A lone methionine sits among leucines and acidic side chains on a mostly helical patch of our target, a DUF47 family protein. What does a nanobody need to settle on such a surface?

The target sequence: MIYYGPPLAVETSENAGQLTRRIRNLIGTVALDCDCRQRVNDALQRFMTQEQQRHDRQCLLDARQHRASIAALVDLLGELEDVSWQEGDRSVFAELAHIFDDIARMAALGSAAMQMISHDGAVP

The starting nanobody: EVQLVESGGGVVQPGGSLRLSCAASGFTGRLGRMYWYRQAAGIERELIASITATGSADYADSVKGRFTISRDNSENTMYLQMNSLRAEDTGLYYCVKSSYYIDPSNNVTLTDHWGQGTLVTVSS

Structure prediction before any mutation:
Amino acid sequence: MIYYGPPLAVETSENAGQLTRRIRNLIGTVALDCDCRQRVNDALQRFMTQEQQRHDRQCLLDARQHRASIAALVDLLGELEDVSWQEGDRSVFAELAHIFDDIARMAALGSAAMQMISHDGAVP
Amino acid sequence: EVQLVESGGGVVQPGGSLRLSCAASGFTGRLGRMYWYRQAAGIERELIASITATGSADYADSVKGRFTISRDNSENTMYLQMNSLRAEDTGLYYCVKSSYYIDPSNNVTLTDHWGQGTLVTVSS
């Protein structure tokens, strides 16, 4: 499995490749002639390609959303430029730290989504 | 419950002064930019001033040099000192504070909370 994000929504624990392999194995138990078997295999391959494309598009959309969220949080961090180390209410530093933590989490999600798209394109 | 309550509006002659107040309650923490908007009859709302939790202020060109925004975080209150008032300053003045929410999908939503407004009338 080269998918680093959440599982695909095709069955609870299987990706599209695993599901397609199980379908091919079940069809292999049916007595089909060579032409019918080839047509079924071609259809399954087209399904695999379409599902990979759908997944890649969703990963890109998710990453775009995380970028927008990071931008909003970075804007809120603009207050960091006006904070004094002598600030009387120290709780502002804890609030700023939580914003940095949120940015880090969203950046990791975006990176994982990009890695998934990169791996999908590395098919031999 | 989040609340913003404006006060200090009234009738004043041109060249006069008013001080507006905005009391904020129900917010969890100090961070978040606060804003003053105004709305004259038949015109869209205009952002006139903003201030960060640490006191960094920005002003619209139309009020720069005449209005001063300030913020007292110990009382969770924002102020707008309006000097050299002109007839065109007449309008309903709103206090606004931004907050953010991170949904279960790790997306940031910015929400603006608005007060009821306080009326300023500059009559010659």

Nothing here is measured: every structure and every effect on binding is a prediction. Each variant is built on the best design so far, called the reference, and compared with it. Residues are numbered sequentially along each chain, not by an antibody scheme.

## An acid in CDR2

The starting nanobody has no dependable pose, so its Thr52 has no contacts to assign. What does Thr52Asp do to complex formation?

Complex formation is predicted to be disfavoured, and the mutation is dropped. The pose remains uncertain, so contacts cannot explain why.

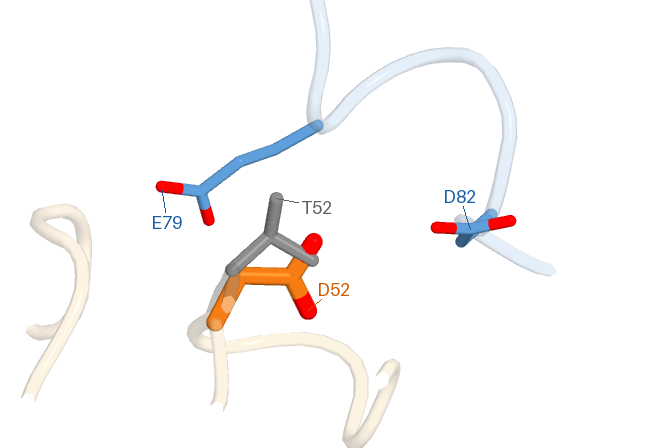
Thr52Asp, with the old side chain in gray, the new one in orange, and target residues Glu79 and Asp82 in blue. These views use one predicted model apiece and draw its polar contacts as dashes; the text follows the consensus of the predictions, so the two can differ.

## Charges in two loops

Leu31 in CDR1 and Val108 in CDR3 likewise have no known partners. Would Leu31Lys/Val108Glu tighten or loosen the grip on the target?

Loosen it, by prediction. No reliable pose emerges to show which mutation matters, and the starting design stays the reference.

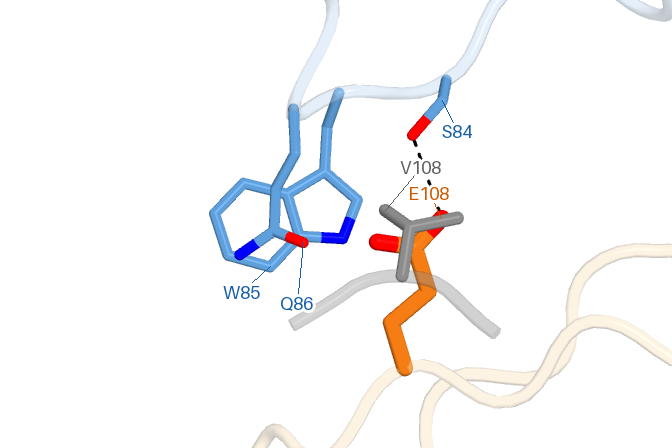
Val108Glu with target residues Ser84, Trp85 and Gln86, the old binder overlaid on the new pose.

## A ring at position 29

Gly29 in CDR1 has no side chain and no established contacts. Which way does affinity move with Gly29Tyr?

Predicted affinity moves upward, and a credible pose appears. Tyr29 lies against the target's Leu73, Leu76, Glu95, His98 and Ile99 and hydrogen-bonds to its Asp102. Tyrosine probably suits this spot because its ring covers nonpolar surface while its hydroxyl can reach an acid. This variant becomes the reference.

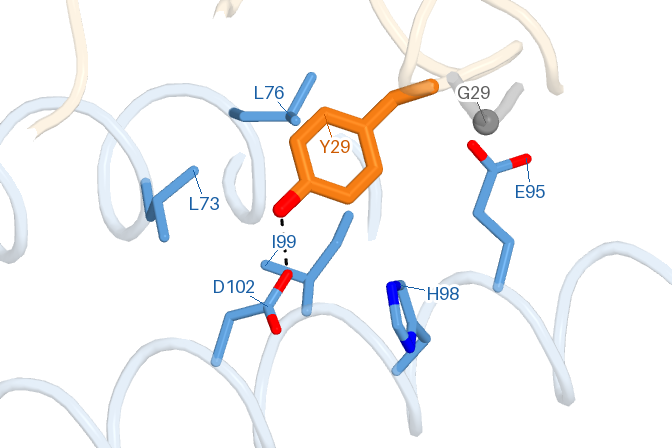
Gly29Tyr with target residues Leu73, Leu76, Ile99 and Asp102, the old binder overlaid on the new pose.

## Replacing two polar residues

Thr54 in CDR2 rests on the target's Val83, while Asn106 in CDR3 hydrogen-bonds to target Arg105 and touches Leu109. How does Thr54Gly/Asn106Ile affect complex formation?

It is predicted to suffer, and the pose becomes unreliable, so neither mutation is kept. Glycine may slacken CDR2, and isoleucine cannot make a side-chain hydrogen bond, but the two effects cannot be separated.

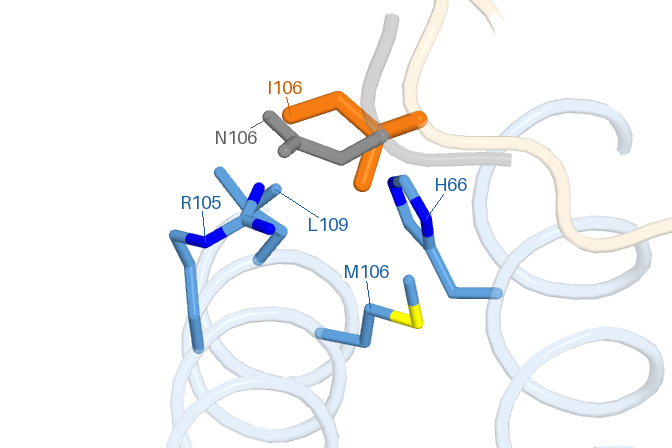
Asn106Ile with target residues His66, Arg105, Met106 and Leu109.

## An indole in CDR3

The reference still has Asn106 beside the target's Arg105 and Leu109. Would Asn106Trp tighten or loosen the grip?

Tighten it greatly, in the model. Trp106 spreads across target Asp102, Arg105, Met106 and Leu109, and its broad ring plausibly buries much more of this helix. Elsewhere, binder Tyr100 and Ser105 gain contacts with target Leu73 and His66, while binder Leu31 and Ile102 lose links to Glu95 and Asp102. Trp106 is carried forward.

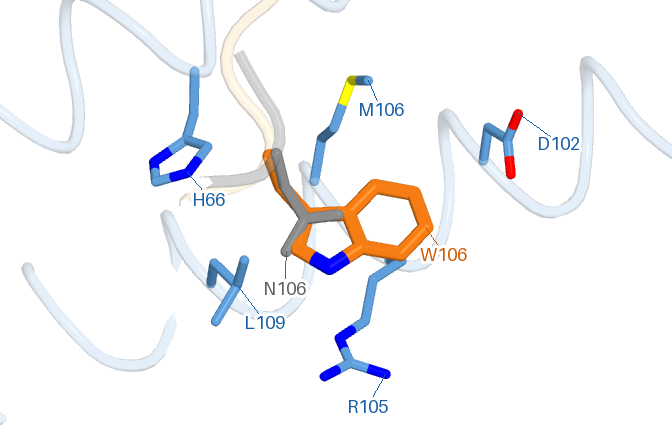
Asn106Trp with target residues Asp102, Arg105, Met106 and Leu109.

## A ring at position 32

Gly32 in CDR1 makes a backbone hydrogen bond to the target's Glu79. Where does affinity go with Gly32Phe?

Predicted affinity falls steeply, and no trustworthy pose remains. The loop probably lies too close to the target to fit a ring, or needs a backbone shape that glycine allows. Gly32 stays.

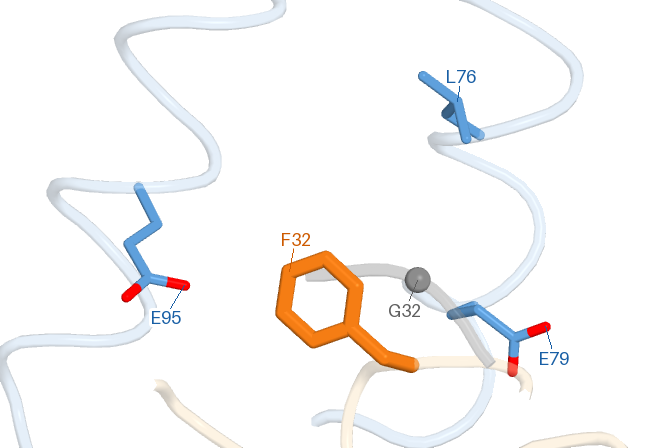
Gly32Phe with target residues Leu76, Glu79 and Glu95.

## Around the methionine

In CDR3, Ile102 touches the target's Met106, and Trp106 covers that methionine and its neighbours. What does Ile102Leu/Trp106Asn mean for complex formation?

It is predicted to be strongly disfavoured, with no clear pose, and the reference stands. Losing the tryptophan is the likely main cause, given its effect alone, though the leucine may contribute.

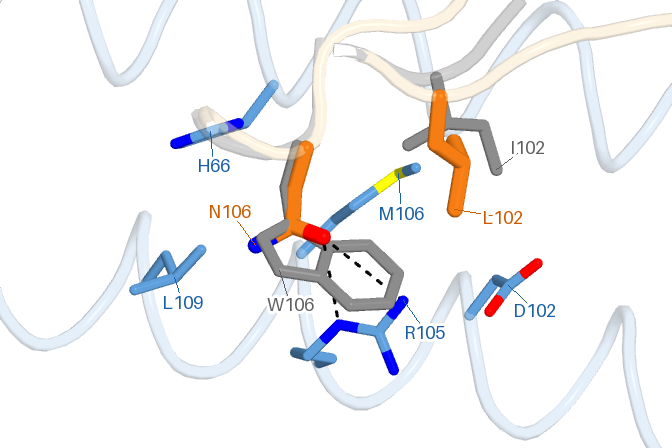
Ile102Leu/Trp106Asn with target residues Asp102, Arg105, Met106 and Leu109.

## Amides for aromatics

Tyr29 covers the target's leucine patch and bonds to its Asp102, while Trp106 lies over target Arg105 and Met106. Would Tyr29Gln/Trp106Asn tighten or loosen the grip?

The modelled grip loosens sharply. Gln29 only grazes target Glu95. Asn106 hydrogen-bonds to target Ser69 and Arg105 and still meets Met106 and Leu109, and other contacts shift. Polar bonds apparently cannot replace the surface the rings bury, so both aromatics stay.

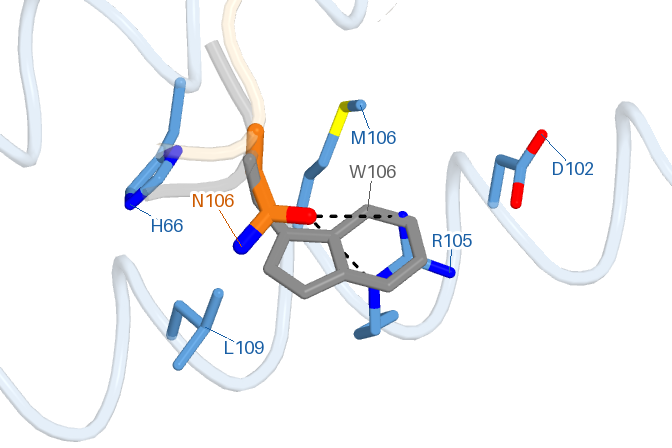
Trp106Asn with target residues Asp102, Arg105, Met106 and Leu109.

## One base for another

Arg33 in CDR1 holds the target's Glu79 through a backbone hydrogen bond. Which way does affinity move with Arg33Lys?

Nowhere much, by prediction. Lys33 keeps the bond, presumably because it does not depend on the side chain. Contacts with target His66 rearrange and binder Thr54 meets target Val83, but the reference is unchanged.

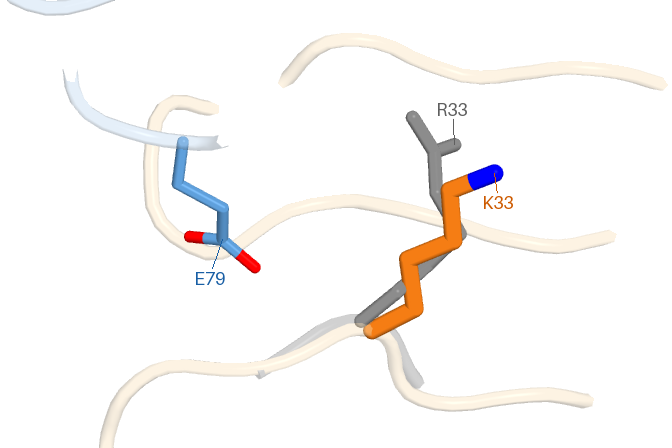
Arg33Lys with target residue Glu79.

## Positions 52 and 102

The binder's Thr52 now rests against target Glu79, and its Ile102 against target Met106. How does complex formation respond to Thr52Asp/Ile102Val?

It is expected to be less favourable, and the pair is discarded. Val102 still reaches the methionine, but Asp52 puts a negative charge near the target's Glu79 and Asp82. Repulsion is a plausible cause, in keeping with the earlier Thr52Asp result, although the valine may share the blame.

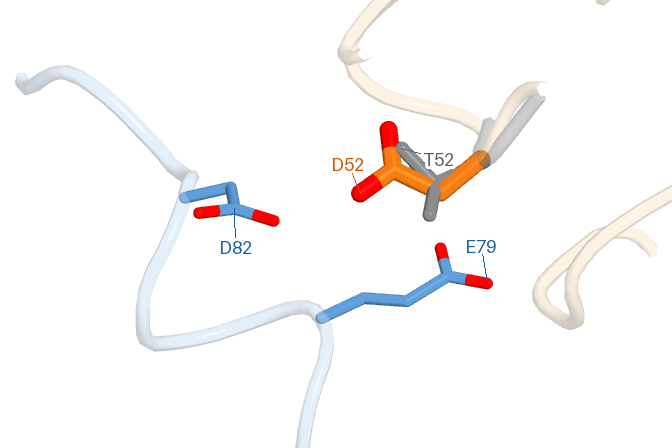
Thr52Asp with target residues Glu79 and Asp82.

## Two larger residues in CDR3

Ser98 has no lasting contact with the target, while Asn107 touches and hydrogen-bonds to target Gln65. Would Ser98Arg/Asn107Phe tighten or loosen the grip?

Tighten it, the prediction says. Phe107 lies along the target's Asp62, Gln65 and His66. Binder Leu110 picks up target Ala72, while binder Ser105 loses its bond to His66. Arg98 finds no consistent partner on the target, so the ring's wider packing is the likelier explanation, but neither mutation is tested alone. Both enter the reference.

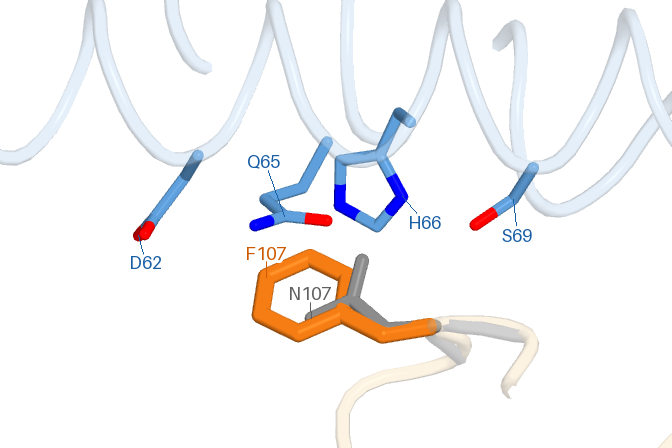
Asn107Phe with target residues Asp62, Gln65, His66 and Ser69.

## One more carbon

Val108 in CDR3 touches the target's Ser69 and Met106 and makes a backbone hydrogen bond to that serine. Where does affinity go with Val108Ile?

Computed affinity stays about level. Ile108 keeps those contacts and adds target Leu73, apparently too small a gain to matter. Valine is retained.

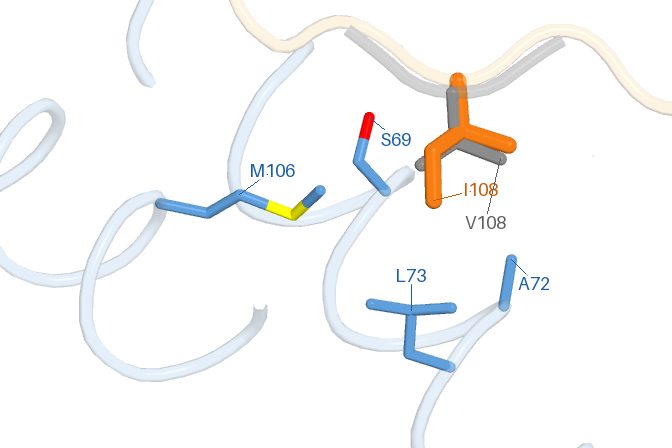
Val108Ile with target residues Ser69, Ala72, Leu73 and Met106.

## A ring at position 54

Thr54 in CDR2 now only brushes the target's Glu79, Asp82 and Val83. What does Thr54Phe do to complex formation?

It is predicted to be essentially unaffected, so the mutation is left out. Phe54 presses against those residues plus target Glu87 and Val92. Perhaps the cost of shielding acids from water cancels the extra packing.

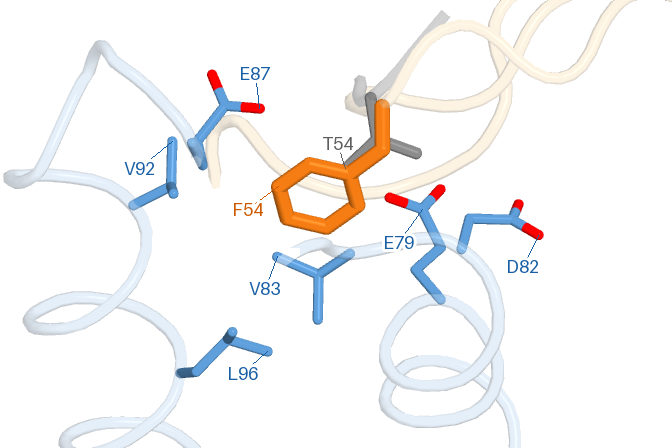
Thr54Phe with target residues Glu79, Asp82, Val83, Glu87 and Val92.

## Removing a hydroxyl

Ser105 in CDR3 skims the target's His66 and Leu109. Would Ser105Ala tighten or loosen the grip?

Neither, according to the model. Ala105 touches target Tyr3 instead, and the hydroxyl seems to contribute little. The reference keeps its serine.

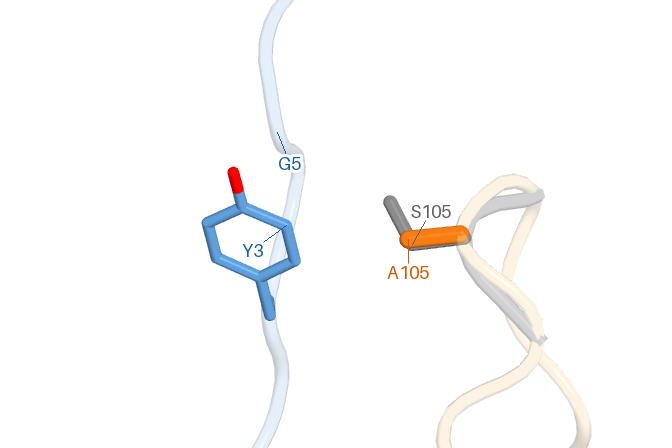
Ser105Ala with target residues Tyr3 and Gly5.

## A charge at position 54

Back in CDR2, Thr54 sits just within reach of target Glu79, Asp82 and Val83. Which way does affinity move with Thr54Lys?

It is expected to stay put. Lys54 contacts the target's Asp82 and forms a salt bridge with its Glu87, while binder Thr52 loses touch with Glu79. That trade may be even, since salt bridges open to water often add little. Threonine remains.

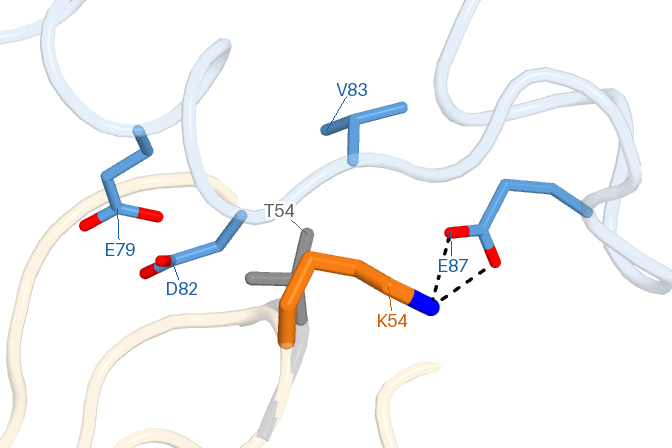
Thr54Lys with target residues Glu79, Asp82, Val83 and Glu87.

## What this target wants

The best design carries Gly29Tyr/Ser98Arg/Asn106Trp/Asn107Phe. It is predicted to bind far better than the start, though confidence in its interface is only moderate.

Its sequence: EVQLVESGGGVVQPGGSLRLSCAASGFTYRLGRMYWYRQAAGIERELIASITATGSADYADSVKGRFTISRDNSENTMYLQMNSLRAEDTGLYYCVKRSYYIDPSWFVTLTDHWGQGTLVTVSS

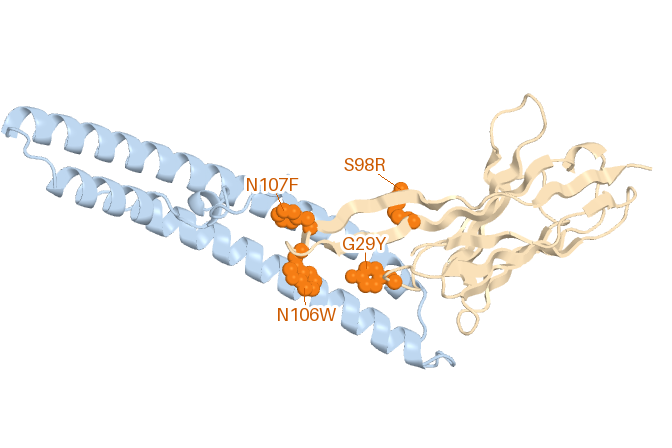
The whole final complex, with the target in pale blue, the binder in pale orange and the side chains that differ from the start as orange spheres.

The predictions favour aromatic side chains laid against the target's helices. The clearest cases are tyrosine at binder position 29, covering target Leu73, Leu76 and Ile99 while bonding to Asp102, and tryptophan at 106, over target Arg105, Met106 and Leu109. Phenylalanine at 107 probably extends this surface, although it is only seen together with Arg98.

Around these rings, the binder's Leu31, Tyr100, Ile102, Val108 and Leu110 supply nonpolar packing. Its Arg30 pairs with target Asp89, and its Gly32, Arg33 and Ala53 make backbone hydrogen bonds to target Glu79.

The predictions argue against bulk at binder position 32, an acid at 52, and trading the key rings for amides. Extra contacts alone are not enough: the substitutions tried singly at 33, 54, 105 and 108 all make new ones, yet leave predicted binding about where it is.